# An antibody against a bacterial elongation factor-like protein

Target, a bacterial translation elongation factor-like protein (possibly one domain of it): MGRVVAFFRIPVVAVIKVARGARLKTGDAIRIKGHTTDLKLTVSSLQVNHQSVPEAGPRDEVGLKVPSRARRGDRVYLPPA

Starting antibody Fv, numbered sequentially along each chain: VH: EVQLVESGGGLIQPGGSLRLSCAASGLTISGEHMHWVRQAPGKGLEWVSVLDTKGKTYYADSVKGRFTISRNNSKNTLYLQMNSLRAEDTAIYYCARRSYTQLASWGQGTLVTVSS VL: DIQMTQSPSSVSASVGDRVTITCRASQGTDDELAWYQQKPGKAPQLLIYAATLLDSGVPPRFSGSGSGTDFTLTITSLQPEDFASYYCQQMLANSITTFGGGTKVEIK

Predicted structure:
């Protein structure tokens, strides 16, 4: 559903590029997984263009709070319903 | 849409005091890290101060002890109280909002001239 | 104690030229570096964040690269509206912020 393109250590925020055909909403359960990363979280807030939004669409670059560091290239998944 | 509008600049003599205001719309100031950045005529950008969401403040060494950043949440307005002004404080003063680790929203600036 | 060394301080260039601006931080940061554009008489505007990500509405002729201590802003085909000053910026954990000295891009 997407990939991490940046991480900011101060606010503990990952920036995710949303995949084509994918959407991300506040309240979604997601998993961020890579070589050194395995994070499960509920999306509490999303920022697009530095402003809070309830939903991010395909190809948006979206900021979201994460519990710990994520790395560029980490993959973002929706768990099964 | 985020808008930041500075006011309160003007001409003042050395040793004087001035209070700048930054009125915000499209965001709630108390939920943001808010900054002042200044620029002397023909010079580069110089960070001045930040007020965080918990009310903590930090200042550049050049203004520490003379300037005070604050906010009024009911007016959604950020302030910079400038005391003991010096000629080197002459600058355009911008307010700005932090997004992640950068300043994504800026006001238009207000000019402060400190001259005899 | 972060110092940001930006070079060159100015560059004279023609429309269509490739312009490269560098920024060196005295202390490493992963990719938490921003670039700003400031046109004469205007406030600065965010251009690039996270070293490489274009802010919304920024044309693709702008690009950023680098990590750690050395960062580069490139304009691949200079346009008339690109004559401006450019600043790099880094922020510490307590939000204390440092700007580079700036680069003025002027028409030749």

The site combined a hydrophobic strand surface (Val5, Phe8, Val13, Val15) with loops bearing Ile10, His50 and the positively charged Arg9, Arg69 and Arg72. Heavy-chain Tyr100 lay on the strands, both antibody chains surrounded His50, and acidic light-chain residues faced the arginines. Every structure and binding effect described here was a computational prediction, not a measurement.

## CDR-L1 and CDR-H3

Round 1 put aspartate in place of light-chain Glu32, and predicted binding was reduced. The glutamate had packed against target Phe8 and Arg9, engaging Arg9 through both a salt bridge and a backbone hydrogen bond. The variant could not be docked reliably, but since aspartate keeps the charge and is one carbon shorter, reach probably mattered.

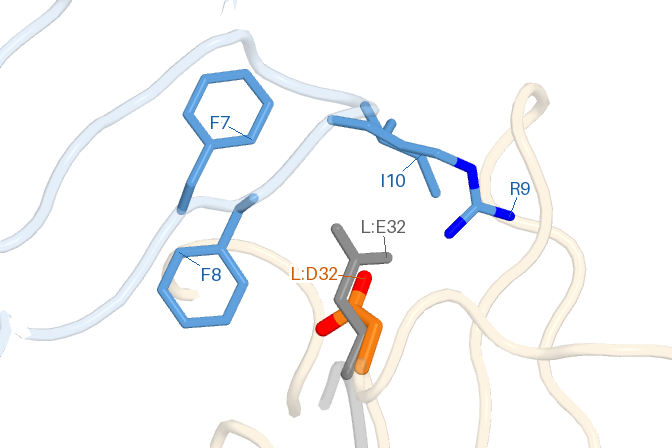
Aspartate in place of light-chain Glu32, with the old side chain gray, the new one orange, and target Phe7, Phe8, Arg9 and Ile10 blue. Here and below, any dashes link polar atoms that lie close in one sampled model; the description keeps to bonds found in a majority of the models.

Round 2 combined the same aspartate with alanine in place of heavy-chain Ser99 and methionine in place of light-chain Leu53. The predicted effect was strongly negative. Ser99 had hydrogen-bonded to target His50, which an alanine side chain cannot do, and Leu53 had rested on target Val5. With no dependable model of the complex, the extra loss could not be assigned to either.

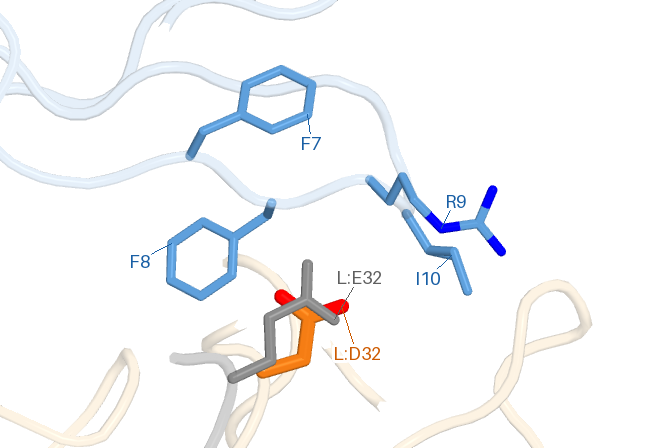
Aspartate in place of light-chain Glu32, beside target Phe7, Phe8, Arg9 and Ile10.

In round 3, heavy-chain Ser99, Thr101 and Ala104 became leucine, valine and methionine, respectively, which was expected to reduce affinity. Ser99 and Ala104 had lain against target His50, and Thr101 against Phe8 and Ile10. The new arrangement was uncertain, though losing two hydroxyls and crowding the histidine were plausible costs.

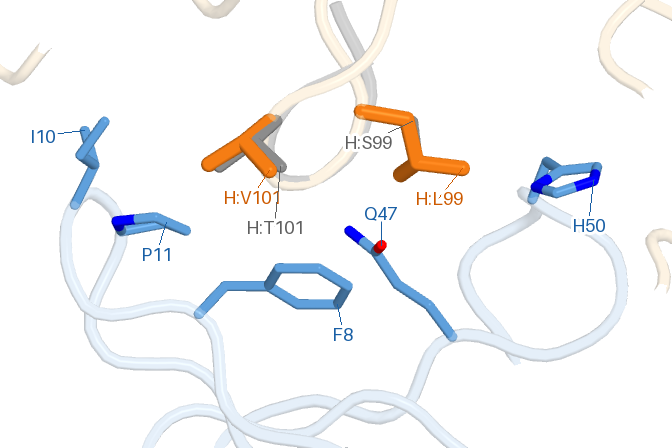
Leucine and valine in place of heavy-chain Ser99 and Thr101, with target Phe8, Ile10, Pro11, Gln47 and His50.

Valine in place of both heavy-chain Ser99 and light-chain Thr29, in round 4, was predicted to destabilize the complex greatly. No convincing binding mode emerged. The hydroxyl that bonded to target His50 was again gone, but the replacement of Thr29, which had only grazed target Arg9, could also have contributed.

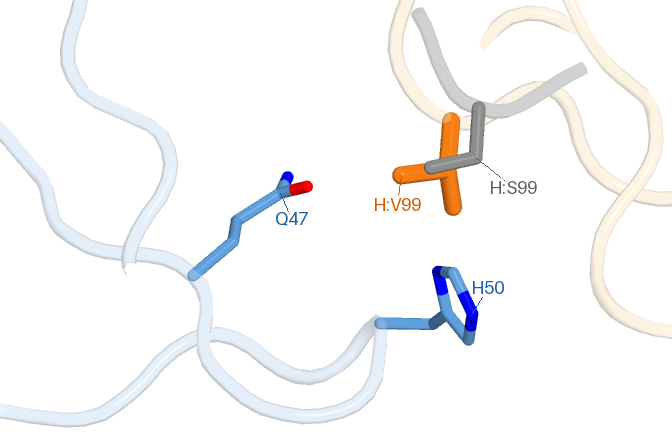
Valine in place of heavy-chain Ser99, near target Gln47 and His50.

Round 5 tested isoleucine alone in place of light-chain Thr29, and predicted binding was sharply reduced. The variant's position on the target was unresolved, and the threonine's faint contact with target Arg9 did not explain so large a loss.

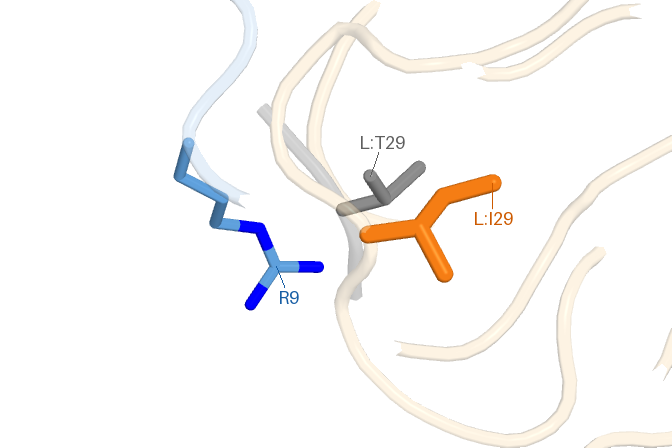
Isoleucine in place of light-chain Thr29, near target Arg9.

Round 6 introduced leucine in place of heavy-chain Tyr100 and methionine in place of light-chain Ala50. The pair was predicted to impair binding severely. Tyr100 had packed on target Phe8, Val13, Val15, His50 and Gly63 and hydrogen-bonded to the Gly63 backbone, while Ala50 had fitted against Phe8. No trustworthy structure resulted, but leucine presumably covered less of this surface, and methionine may have crowded Phe8. The starting design remained the parent sequence.

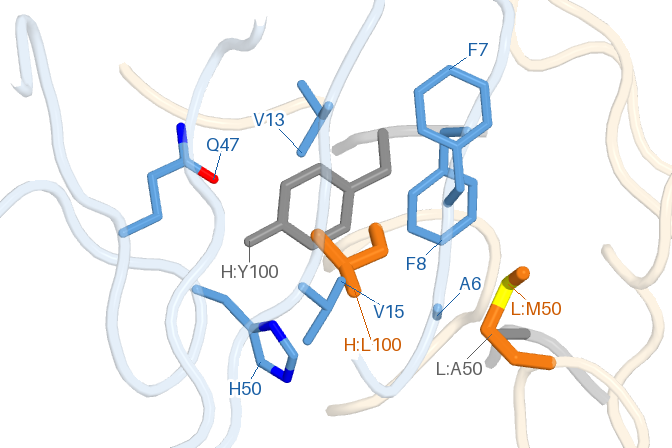
Leucine in place of heavy-chain Tyr100 and methionine in place of light-chain Ala50, with target residues including Phe8, Val13, Val15 and His50.

## The light-chain rim

Round 7 made three light-chain replacements: glutamate in place of Asp31, asparagine in place of Thr52 and aspartate in place of Leu92. Together they were expected to enhance affinity, and all entered the parent sequence. Glu31 kept the salt bridge to target Arg72, Asn52 merely brushed that arginine where threonine had hydrogen-bonded, and position 92 stayed at the fringe of target Ile10. These contacts showed no obvious gain, although added negative charge may have suited an arginine-rich site.

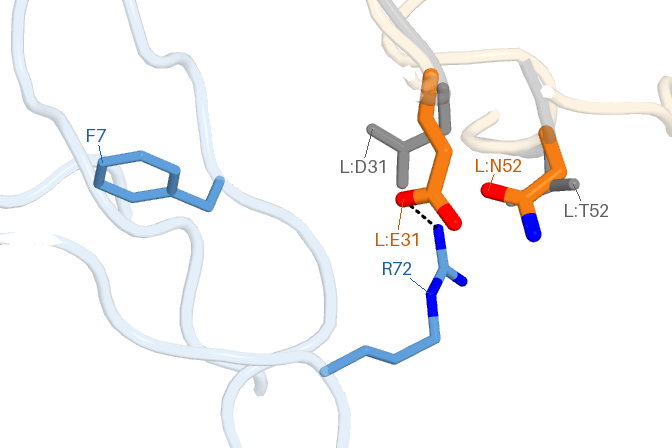
Glutamate and asparagine in place of light-chain Asp31 and Thr52, with target Phe7 and Arg72.

Round 8 paired isoleucine in place of light-chain Thr29 with lysine in place of light-chain Ala93. Predicted binding improved, and both were carried forward. Like their predecessors, they made only glancing contact with target Arg9 and Ile10, respectively. Nearby, light-chain Glu32 gained packing and a backbone hydrogen bond with Ile10, and Asn52 bonded to Arg72 while Glu31 lost its salt bridge. The contrast with round 5 suggested that the effect of Ile29 depended on the lysine, the altered parent sequence, or both.

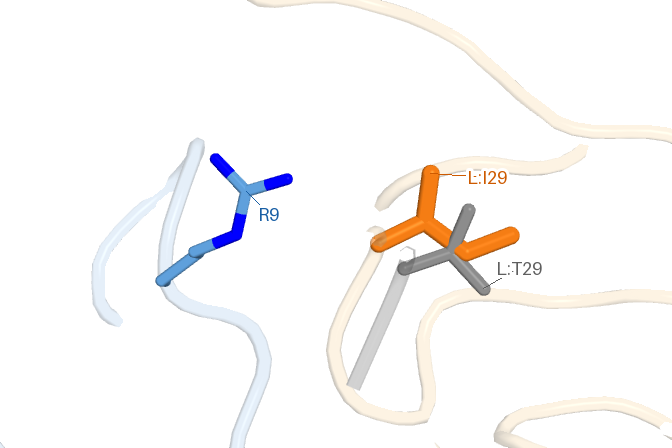
Isoleucine in place of light-chain Thr29, beside target Arg9.

## Around target Phe8 and His50

Round 9 placed methionine at heavy-chain Thr101, phenylalanine at light-chain Glu32 and leucine at light-chain Tyr49. The set was predicted to destabilize the complex markedly. All three original residues had packed on target Phe8, and Tyr49 had also touched His50 and hydrogen-bonded to Glu61. Although the variant could not be placed with confidence, its new side chains could supply neither that hydrogen bond nor the salt bridge from Glu32 to Arg9.

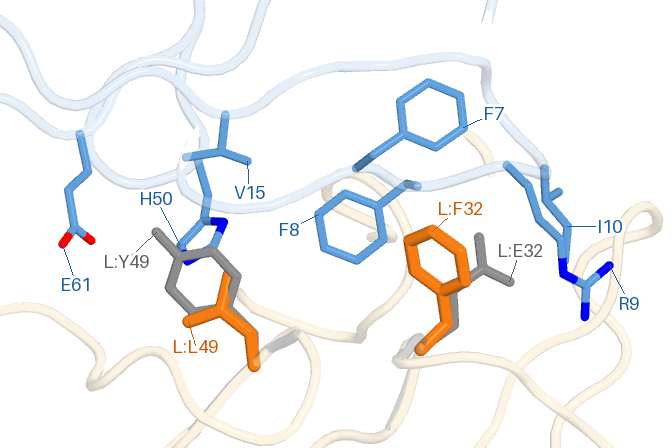
Phenylalanine and leucine in place of light-chain Glu32 and Tyr49, laid onto the earlier design's pose, with target residues including Phe8, Arg9, His50 and Glu61.

With tyrosine in place of heavy-chain Ser99 and histidine in place of light-chain Tyr49, round 10 had a large negative predicted effect. Both positions had bordered target His50. The new contacts were uncertain, but tyrosine may have been too bulky to imitate serine, and histidine too short to reach target Glu61.

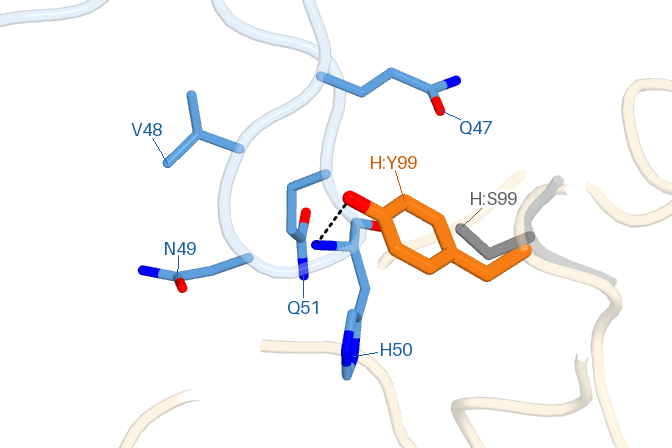
Tyrosine in place of heavy-chain Ser99, beside target Gln47 through Gln51.

Round 11 put aspartate in place of light-chain Glu32 in the updated parent sequence, and this was expected to reduce affinity greatly. Asp32 only skimmed target Phe7 and Phe8, losing the salt bridge to Arg9 and the backbone bonds to Arg9 and Ile10. Light-chain Lys93 gained packing on Ile10, while heavy-chain Tyr100 lost it on Gln47. The right charge was apparently insufficient without the length to deliver it.

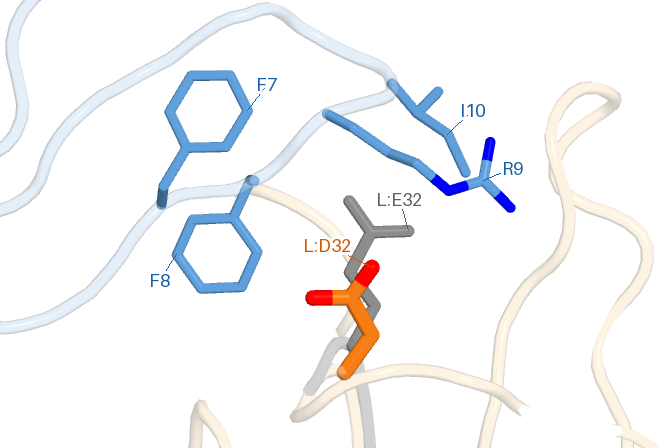
Aspartate in place of light-chain Glu32, facing target Phe7, Phe8, Arg9 and Ile10.

In round 12, leucine in place of heavy-chain Gln102 was predicted to stabilize the complex and joined the parent sequence. Either side chain made only marginal contact with target Phe8 and His50. However, heavy-chain Ser99 gained a hydrogen bond to Gln47 and Tyr100 packed on Val15, while light-chain Glu32 lost packing on Arg9 and Ala50 its backbone bond to Arg72. The leucine may have acted indirectly, by settling CDR-H3.

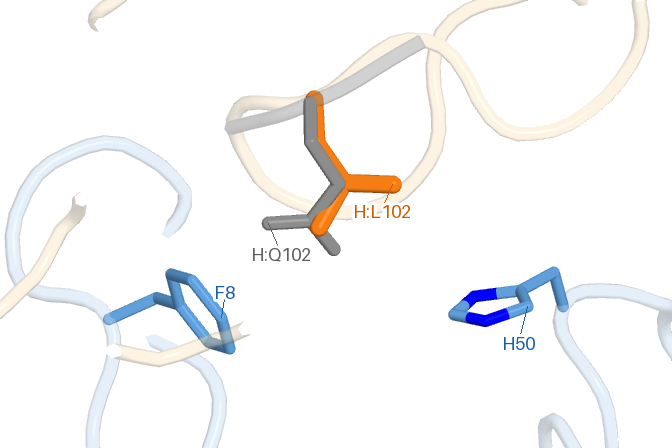
Leucine in place of heavy-chain Gln102, near target Phe8 and His50.

Round 13 combined leucine in place of heavy-chain Ile29, serine in place of heavy-chain Thr53 and aspartate in place of light-chain Glu32. Predicted binding fell steeply. Neither heavy-chain position held a steady target contact before or after. Asp32 gave up packing on target Phe8 and Ile10 and the backbone bonds to Arg9 and Ile10, and heavy-chain Tyr100 lost packing on Val15. Given rounds 1 and 11, the aspartate was the likeliest cause.

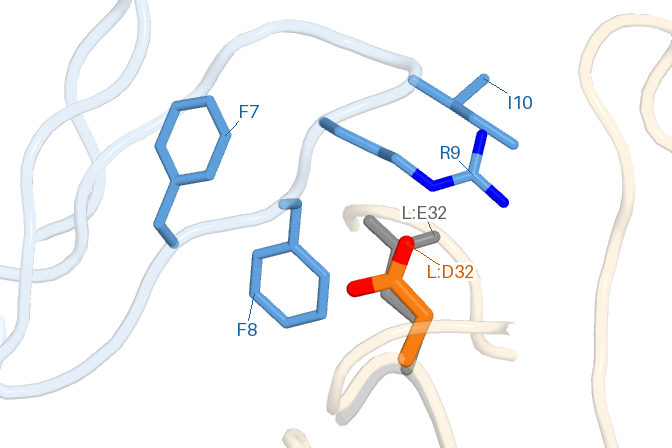
Aspartate in place of light-chain Glu32, alongside target Phe7, Phe8, Arg9 and Ile10.

## CDR-L3 and CDR-L2

Methionine in place of light-chain Thr97, in round 14, had a positive predicted effect and was retained. Neither residue touched the target consistently. Light-chain Glu32 regained packing on target Arg9 and heavy-chain Thr101 lost it on Ile10, an exchange that did not clearly explain the benefit.

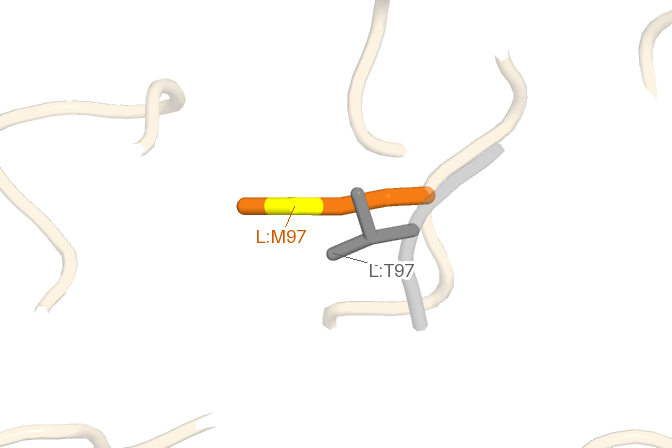
Methionine in place of light-chain Thr97, with no target residue close enough to be drawn.

Round 15 put threonine in place of light-chain Ser56, and predicted binding was essentially unchanged. Threonine hydrogen-bonded to target Asn49, which serine had scarcely reached. A bond at the edge of a site competes with water, which may explain its small value. The replacement was not kept.

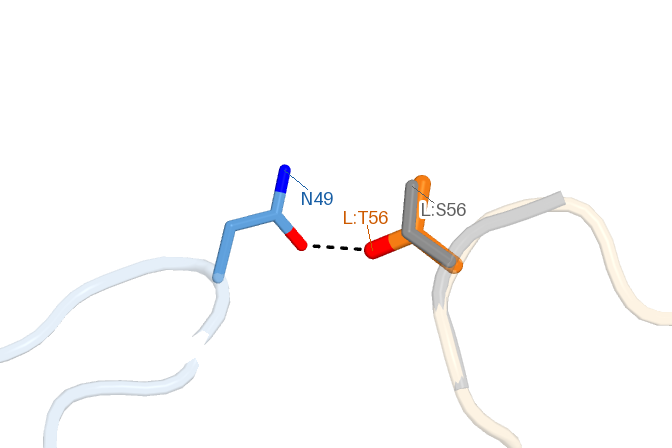
Threonine in place of light-chain Ser56, beside target Asn49.

## The whole interface

The best design came from round 14 and was predicted to bind far better than the start. It carried heavy-chain Leu102 and light-chain Ile29, Glu31, Asn52, Asp92, Lys93 and Met97.

Final sequence: VH: EVQLVESGGGLIQPGGSLRLSCAASGLTISGEHMHWVRQAPGKGLEWVSVLDTKGKTYYADSVKGRFTISRNNSKNTLYLQMNSLRAEDTAIYYCARRSYTLLASWGQGTLVTVSS VL: DIQMTQSPSSVSASVGDRVTITCRASQGIDEELAWYQQKPGKAPQLLIYAANLLDSGVPPRFSGSGSGTDFTLTITSLQPEDFASYYCQQMDKNSIMTFGGGTKVEIK

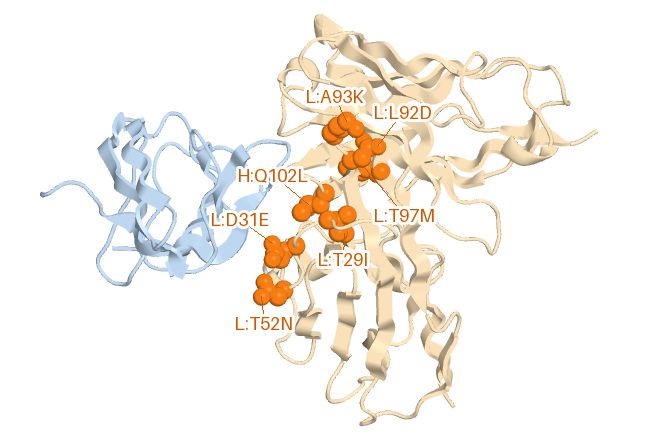
The final complex, with the target pale blue, the binder pale orange and the side chains that differ from the start as orange spheres.

The predictions favored keeping the central contacts, most clearly light-chain Glu32, an acid long enough to engage target Arg9 and its backbone. They also favored heavy-chain Tyr100 across the hydrophobic strands, a small hydroxyl at heavy-chain 99 beside His50, light-chain Tyr49 reaching Glu61, and compact heavy-chain Thr101 and light-chain Ala50 against Phe8, although these were only changed in combinations. Acidic or polar residues at light-chain 30, 31 and 52 complemented the target's arginines.

Predicted gains came mostly from positions with little direct contact, and the only ones isolated were hydrophobic: heavy-chain Leu102 and light-chain Met97. The predictions argued against shortening Glu32, trading central hydrogen bonds for hydrophobic bulk, and introducing light-chain Ile29 on its own into the starting design.